Mutational analysis of a minibinder designed against Clostridium SecB

The target was the protein-export chaperone SecB from Clostridium.

Target sequence: MSSTSIDKKIYSNLIDGLKIQNIYLNDLKLTNVNREIKGNSLSVKLDCKLDKIRNIKEKDGILEVFPNFSIQAFSDEDVLQVAFNIDIQFYIRYNIKNLADFEKIYIDTFINQNIPLNIWPYLREIISSLSTRIGFPALVIDPFTIKR

Starting binder sequence: NEIDLEDFFELFEKVKDVIEEFMSRGAKKIKVSARKDENGRWKITVKGTYEENGEEEEEEVEVDSDVAMSGFIAQILMMATSMYPGVSAYLHLN

The predicted pose of the binder on its target:
């Protein structure tokens, strides 16, 4: 089964009826700060693990999720030499018009493909600010906007 | 820094296709890396690692893009790790 087994028109209807009610920071860990690394030559290992547990109140059109993001900064020359780790969990509350009408595959597709896009501005800012607070240069990853 | 959403998902679909091909062929490890080339364009490399006859063998596929923005690439990488939990993803900023 391919990722194109969903009806794009139905998926577009889900997105059209979507509102983000809340995006909150739920948990944050900064660990493994390595003071021996002197560098402006950091790169990142990225990981996005979406929580399989979700709270769905279909009659109210509410979807709550807890996505997890993990960022590991390391030297470009030695990926085993970690500079620091940041682990972030968000809480997101969506209101989705006619939520009960969508099959599970559309909800799963939304979660896997759209949630990272919704979170990006917040994640970007947190990573940059934490990097400088612990004495490293800001990890600057370019912003972008979505054109419709 | 504007991105056409269709172009974004098109690039992601190319990355997905490569990952799924490696998975269908029994790769033990899949690594997605992104690095800027000499012309400032981001290149995405997907590596599959196999074990045959007690030896590890690697194959890789390069997915080209015209994207100059690391944020675009970071999103592609994060979505890949979200859809395929066994995949590791690396963004080389230098």
């Amino acid at each position: 089964m391919s990722s194109t087994s969903i009806d794009k028109k139905i998926y577009s209807n889900l997105i059209d009826g979507l509102k983000i009610q809340n995006i909150y920071l739920n948990d944050l860990k900064l660990t493994n700060v390595n003071r021996e690394i002197k560098g402006n030559s950091l790169s990142v290992k990225l990981d996005c693990k979406l929580d399989k547990i979700r709270n769905i109140k279909e009659k109210d059109g509410i979807l709550e999720v807890f996505p997890n993001f993990s960022i590991q900064a390391f030297s470009d020359e030695d990926v085993l030499q970690v500079a620091f780790n940041i682990d972030i969990q968000f809480y997101i509350r969506y209101n989705i018009k006619n939520l009960a009408d969508f099959e599970k595959i559309y909800i799963d597709t939304f979660i896997n493909q759209n949630i990272p896009l919704n979170i990006w501005p917040y994640l970007r800012e947190i990573i940059s600010s934490l990097s400088t607070r612990i004495g490293f240069p800001a990890l600057v990853i370019d912003p972008f906007t979505i054109k419709r | 820094n504007e991105i056409d959403l269709e172009d974004f998902f098109e690039l992601f679909e190319k990355v997905k296709d490569v990952i799924e091909e490696f998975m269908s062929r029994g790769a033990k490890k899949i690594k997605v890396s992104a690095r800027k080339d000499e012309n400032g364009r981001w290149k995405i490399t997907v590596k599959g690692t196999y074990e045959e006859n007690g030896e590890e063998e690697e194959e890789e596929v390069e997915v080209d893009s015209d994207v100059a923005m690391s944020g675009f690439i970071a999103q592609i990488l994060m979505m890949a790790t979200s859809m395929y939990p066994g995949v590791s993803a690396y963004l080389h900023l230098n």

All structures and binding outcomes described here were predicted by computation rather than measured.

Design 1 introduced E2D, Q75H and M83Y into the starting binder, the initial baseline, and predicted binding was weaker. In helix 2, H75 retained the glutamine's packing against target L117, W120 and F144. D2 gained a hydrogen bond to target T145 and Y83 one to target Q113, while binder K16 lost its bond to target S3. These contacts did not clearly explain the decline.

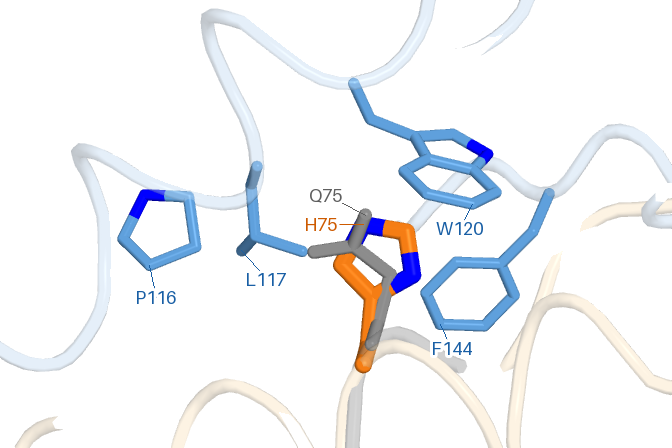
Q75H near target P116, L117, W120 and F144, with the old side chain in gray, the new one in orange and target residues in blue. Each close-up shows one of several predicted models, with close polar atoms joined by dashes; the text goes by what most predictions agree on, which may be fewer bonds.

Design 2 combined Q75S, L77A, L91R and N94V, and predicted affinity was much lower. The binder could no longer be placed reliably. In the baseline, binder L77 and L91 both lay against target L46, with L91 also reaching target V44 and I141. Shortening one leucine and replacing the other with a charged residue may have disrupted this hydrophobic patch.

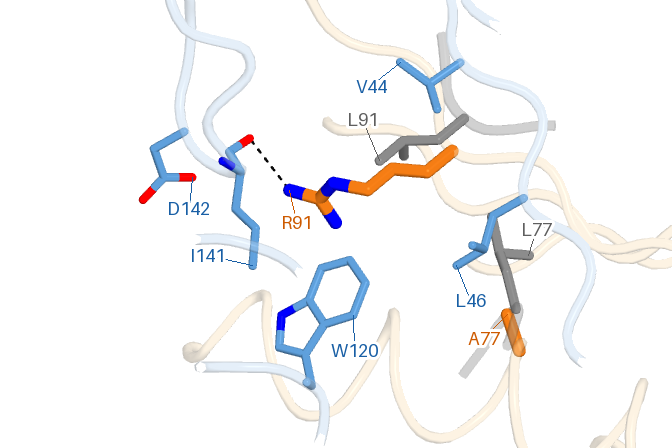
L91R and L77A with target V44, L46, W120 and I141.

With F9Y, S70T and L91A in design 3, the modelled interaction got weaker. A91 kept the backbone hydrogen bond to target V44 but lost the leucine's packing. T70 held target D142 only through its backbone, without the serine's side-chain hydrogen bonds, and Y9 merely grazed target Q113. Any of these losses could have contributed.

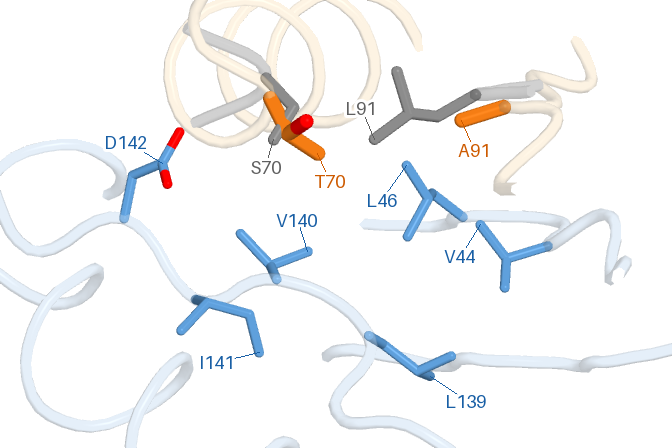
L91A and S70T with target V44, L46, I141 and D142.

Design 4 carried N1R alone, which was predicted to be severely damaging. The backbone hydrogen bond to target T145 persisted, and the only loss was the contact between binder N94 and target S41. The contacts did not account for so large an effect.

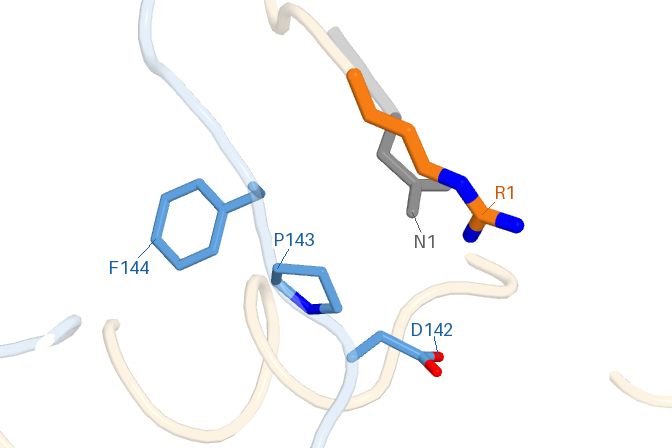
N1R beside target D142, P143 and F144.

In design 5, E2L, K16R and H92N lowered predicted affinity sharply. In strand 5, N92 hydrogen-bonded to target S43 but gave up the histidine's packing against target F74, and neighboring L91 lost target V44 and I141. R16 made no lasting contact. Looser packing along this strand may have outweighed the added contact of L2 with target T145.

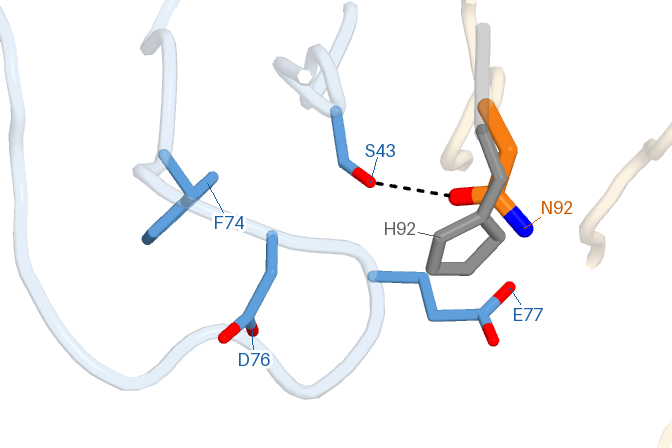
H92N with target S43, F74, D76 and E77.

Design 6 contained F9E, Y90H, L91M and H92L, and predicted binding was much weaker. Neither H90 nor L92 reached target F74, which both original rings had contacted. Of the leucine's packing partners, M91 kept only target L46, while E9 lost target Q113. The original strand 5 side chains appeared to fit this surface better.

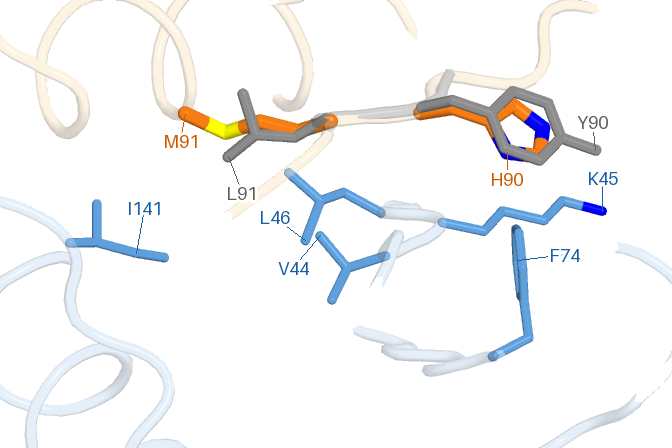
L91M and Y90H with target V44, K45, L46, F74 and I141.

G71N, M78F, M83S and A89E, together in design 7, were predicted to be highly damaging, and no dependable binding mode emerged. In the baseline, binder M78 occupied a pocket formed by target L46, C48, F69, W120 and L123, and binder G71 made a backbone hydrogen bond with target D142. A rigid ring or an added side chain might have crowded these sites.

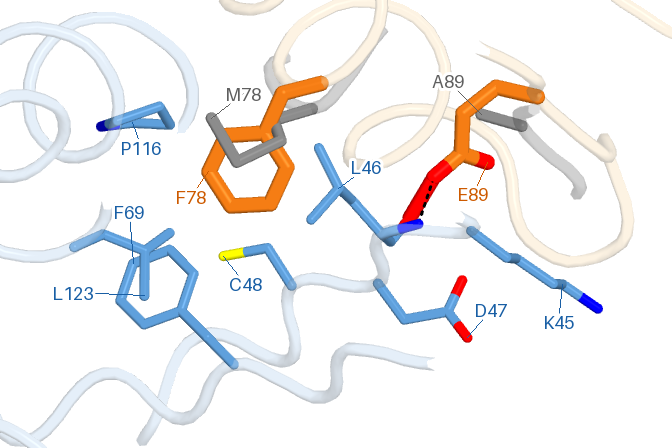
M78F and A89E with target K45, L46, C48, F69 and L123.

Design 8 introduced E13A, A68R, M78A and L91K, and predicted affinity decreased steeply. The complex was too uncertain for contacts to be assigned. Binder E13 and A68 had been peripheral, so the likelier causes were vacating the M78 pocket and placing a lysine among target V44, L46 and I141.

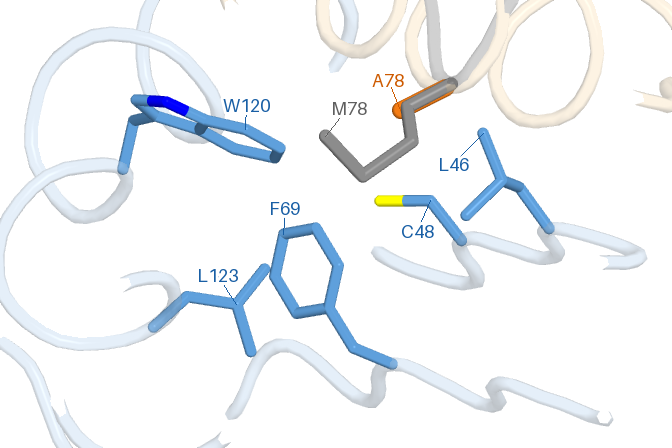
M78A amid target L46, C48, F69, W120 and L123.

For design 9, with N1D, A68S and T81S, the modelled interaction got much weaker. D1 and S68 made the same contacts as their predecessors. S81 still bonded to the backbone of target C48 but exchanged packing against target D47 for a hydrogen bond, and binder L91 lost its packing against target V44 and I141. Reduced packing was a possible cause, although position 1 had also been sensitive on its own.

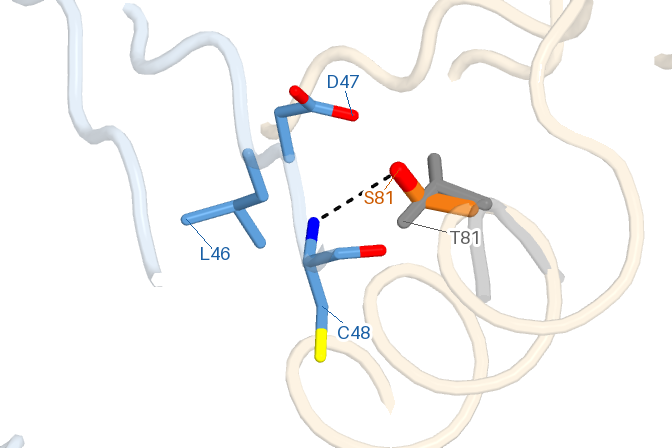
T81S beside target L46, D47 and C48.

Design 10 combined L5F, K16G, A68K and Y90N and had far lower predicted affinity. F5 preserved the leucine's contacts with target I146 and K147, but N90 lost target F74 and G16 lost target S3. Binder L77 also separated from target L46. Removing the ring at position 90 may have mattered, as may placing a flexible glycine in helix 1.

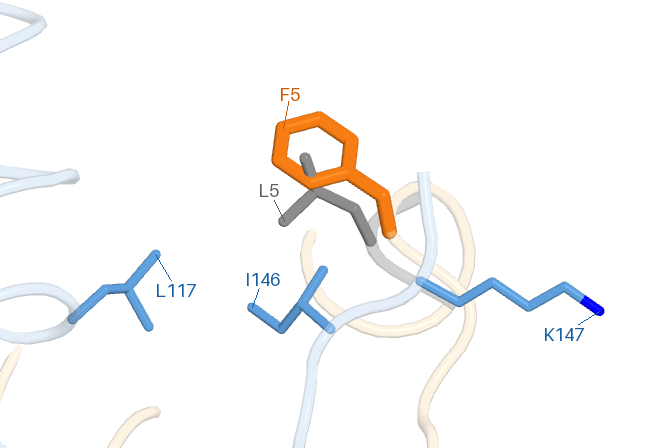
L5F with target L117, I146 and K147.

Design 11 carried F8N, E13H and A74F, and predicted binding was far weaker, with no reliable placement of the binder. Binder F8 had rested against target L117, and binder A74 against target W120. Asparagine plausibly removed useful hydrophobic surface, while phenylalanine may have been too bulky beside the tryptophan.

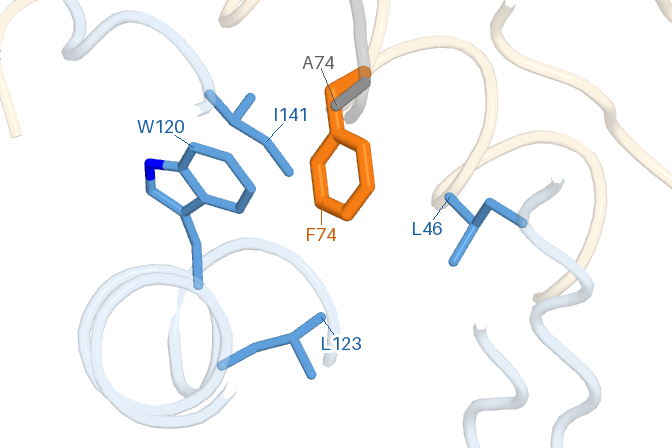
A74F with target L46, W120, L123 and I141.

In design 12, I3E, L5F and M78H were predicted to be strongly damaging. The binder's position was again unresolved. Binder I3 had packed against target F144 and binder M78 within the hydrophobic pocket, so polar replacements were probably ill suited to both sites.

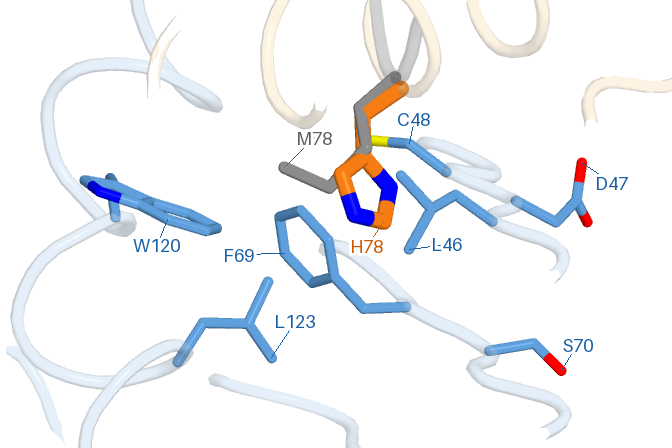
M78H, superimposed on the baseline pose, with target L46, C48, F69, W120 and L123.

Design 13 contained only L5E, and predicted affinity decreased. Like leucine, the glutamate packed against target I146 and made a backbone hydrogen bond with target K147. Elsewhere, binder F8 gained target F144 and binder H92 lost target F74. The new charge formed no salt bridge, which may have left the cost of its partial burial uncompensated.

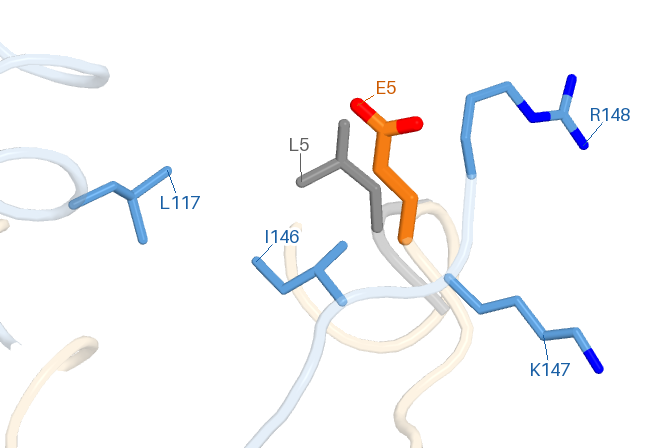
L5E with target L117, I146, K147 and R148.

M78V, the sole mutation in design 14, made predicted binding weaker. Valine still touched target L46, C48 and F69 but fell short of target W120 and L123. This suggested that the long, flexible methionine was useful because it spanned the pocket.

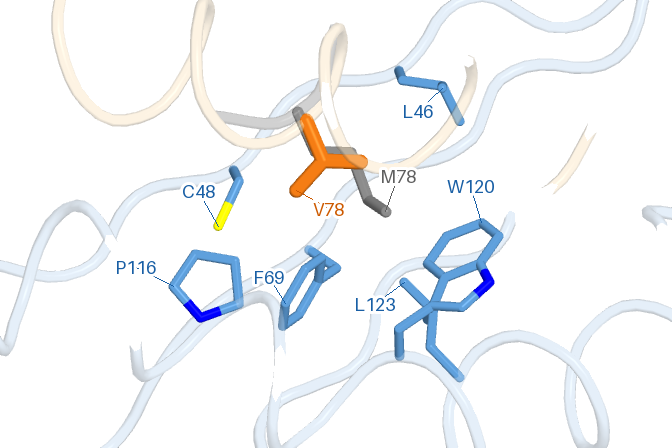
M78V amid target L46, C48, F69, W120 and L123.

Design 15 contained only W42Y, and predicted affinity increased. Neither residue at this strand 3 position made sustained contact with the target, so the effect was presumably indirect. Binder R35 gained a salt bridge and binder H92 a hydrogen bond, both with target D76, and binder I3 reached target I146. Other contacts disappeared, including the backbone bond between binder L5 and target K147, leaving the explanation uncertain. This design replaced the starting binder as the baseline.

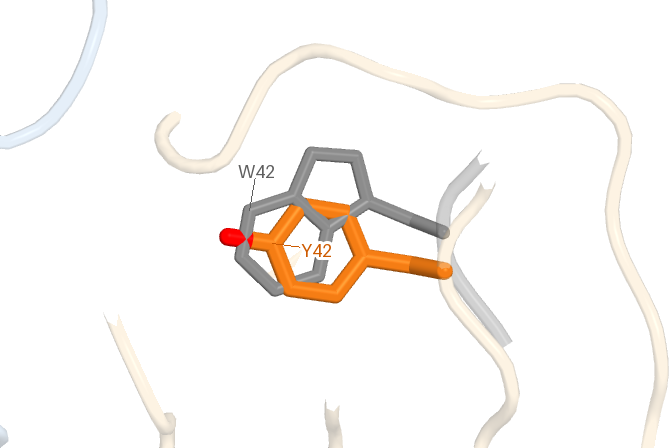
W42Y, with no target residue near enough to be shown.

Design 16 added I3V, Q75V and M79Q, and the modelled interaction got stronger. V75 gave up the hydrogen bonds that Q75 made in the new baseline to the backbone of target P116 and L117, but still packed against both, as well as target W120 and F144. A nonpolar side chain plausibly suited these surroundings. Q79 kept the contact with target Q113, added a hydrogen bond to its backbone and reached target P116. V3 lost target I146 but preserved the backbone pairing with target T145 and K147. The contributions were not separated, and all three mutations entered the baseline.

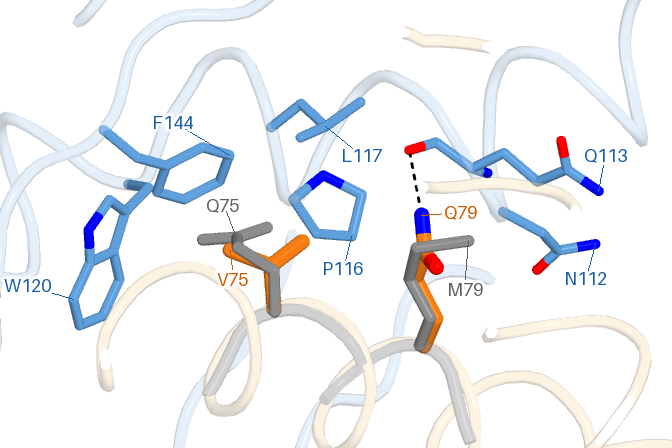
Q75V and M79Q with target Q113, P116, L117, W120 and F144.

With L5E, F72A, S82A and M83Q in design 17, predicted binding was stronger. E5 now formed a salt bridge with target R148 and restored the backbone bond to target K147. A72 still touched target F144, and A82 kept target C48 and L50 while losing the serine's hydrogen bond to target N112, which Q83 only brushed. Binder F8 shifted from target L117 to target F144 and I146. Since L5E alone had lowered predicted affinity, either the altered context let its charge become useful or the other mutations compensated for it. All four were carried forward.

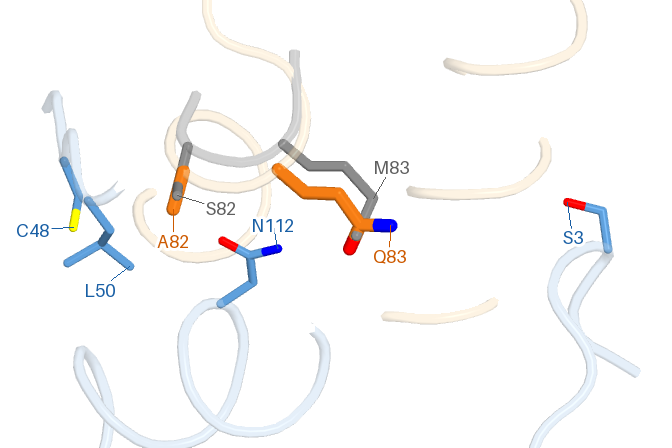
S82A and M83Q with target S3, C48, L50 and N112.

Design 18 introduced Q83R, A89E and L93K, and predicted affinity was much lower. K93 bonded to the backbone of target V140 but lost the leucine's backbone bond to target S43 and its packing against target S43 and I141. R83 remained peripheral and E89 kept its backbone bond to target L46, yet binder L77 and M78 both lost contact with that residue. The reduced hydrophobic packing was a plausible cause, and the baseline was retained.

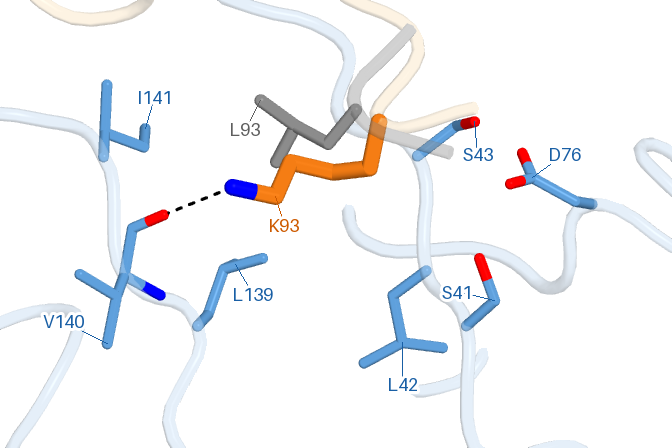
L93K with target S43, L139, V140 and I141.

The best design overall was design 17, which carried I3V, L5E, W42Y, F72A, Q75V, M79Q, S82A and M83Q. Its interface was modelled with confidence, and its predicted binding was much stronger than that of the starting binder.

Final binder sequence: NEVDEEDFFELFEKVKDVIEEFMSRGAKKIKVSARKDENGRYKITVKGTYEENGEEEEEEVEVDSDVAMSGAIAVILMQATAQYPGVSAYLHLN

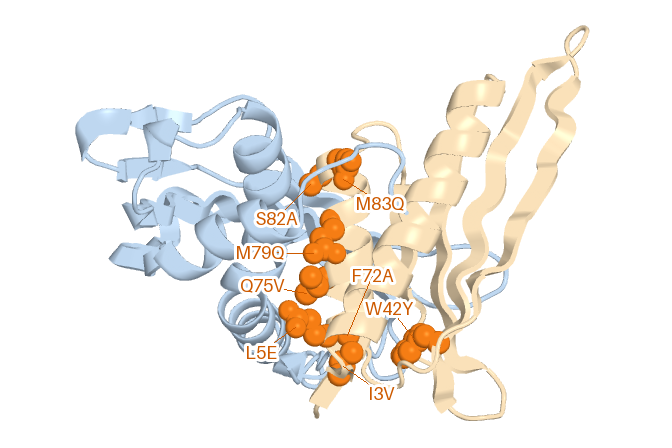
The final complex, with the target in pale blue, the binder in pale orange and side chains that differ from the start as orange spheres.

Taken together, the predictions favored a binder that paired its backbone with two target strands, at V44 and L46 and at T145 and K147, and laid helix 2 against the hydrophobic surface around target W120. The clearest interface preference was for methionine over the shorter valine at binder position 78. Evidence from combined mutations supported a small A74, nonpolar V75 and L77, a hydrogen-bonding Q79, T81 against target D47, and S70 and G71 beside target D142. In and just after strand 5, the predictions favored rings at binder positions 90 and 92 against target F74, and leucines at 91 and 93. Near the N-terminus, they favored N1 and a branched hydrophobic residue at position 3, and away from the interface, tyrosine over tryptophan at 42.

The predictions disfavored designs that shortened binder residue 78 or 91, added bulk at 71 or 74, or placed charges at 1, 3, 89, 91 or 93, although most of these changes were tested only in combination. Glutamate at position 5 accompanied higher predicted affinity only when it paired with target R148, and new hydrogen bonds generally did not make up for lost hydrophobic packing.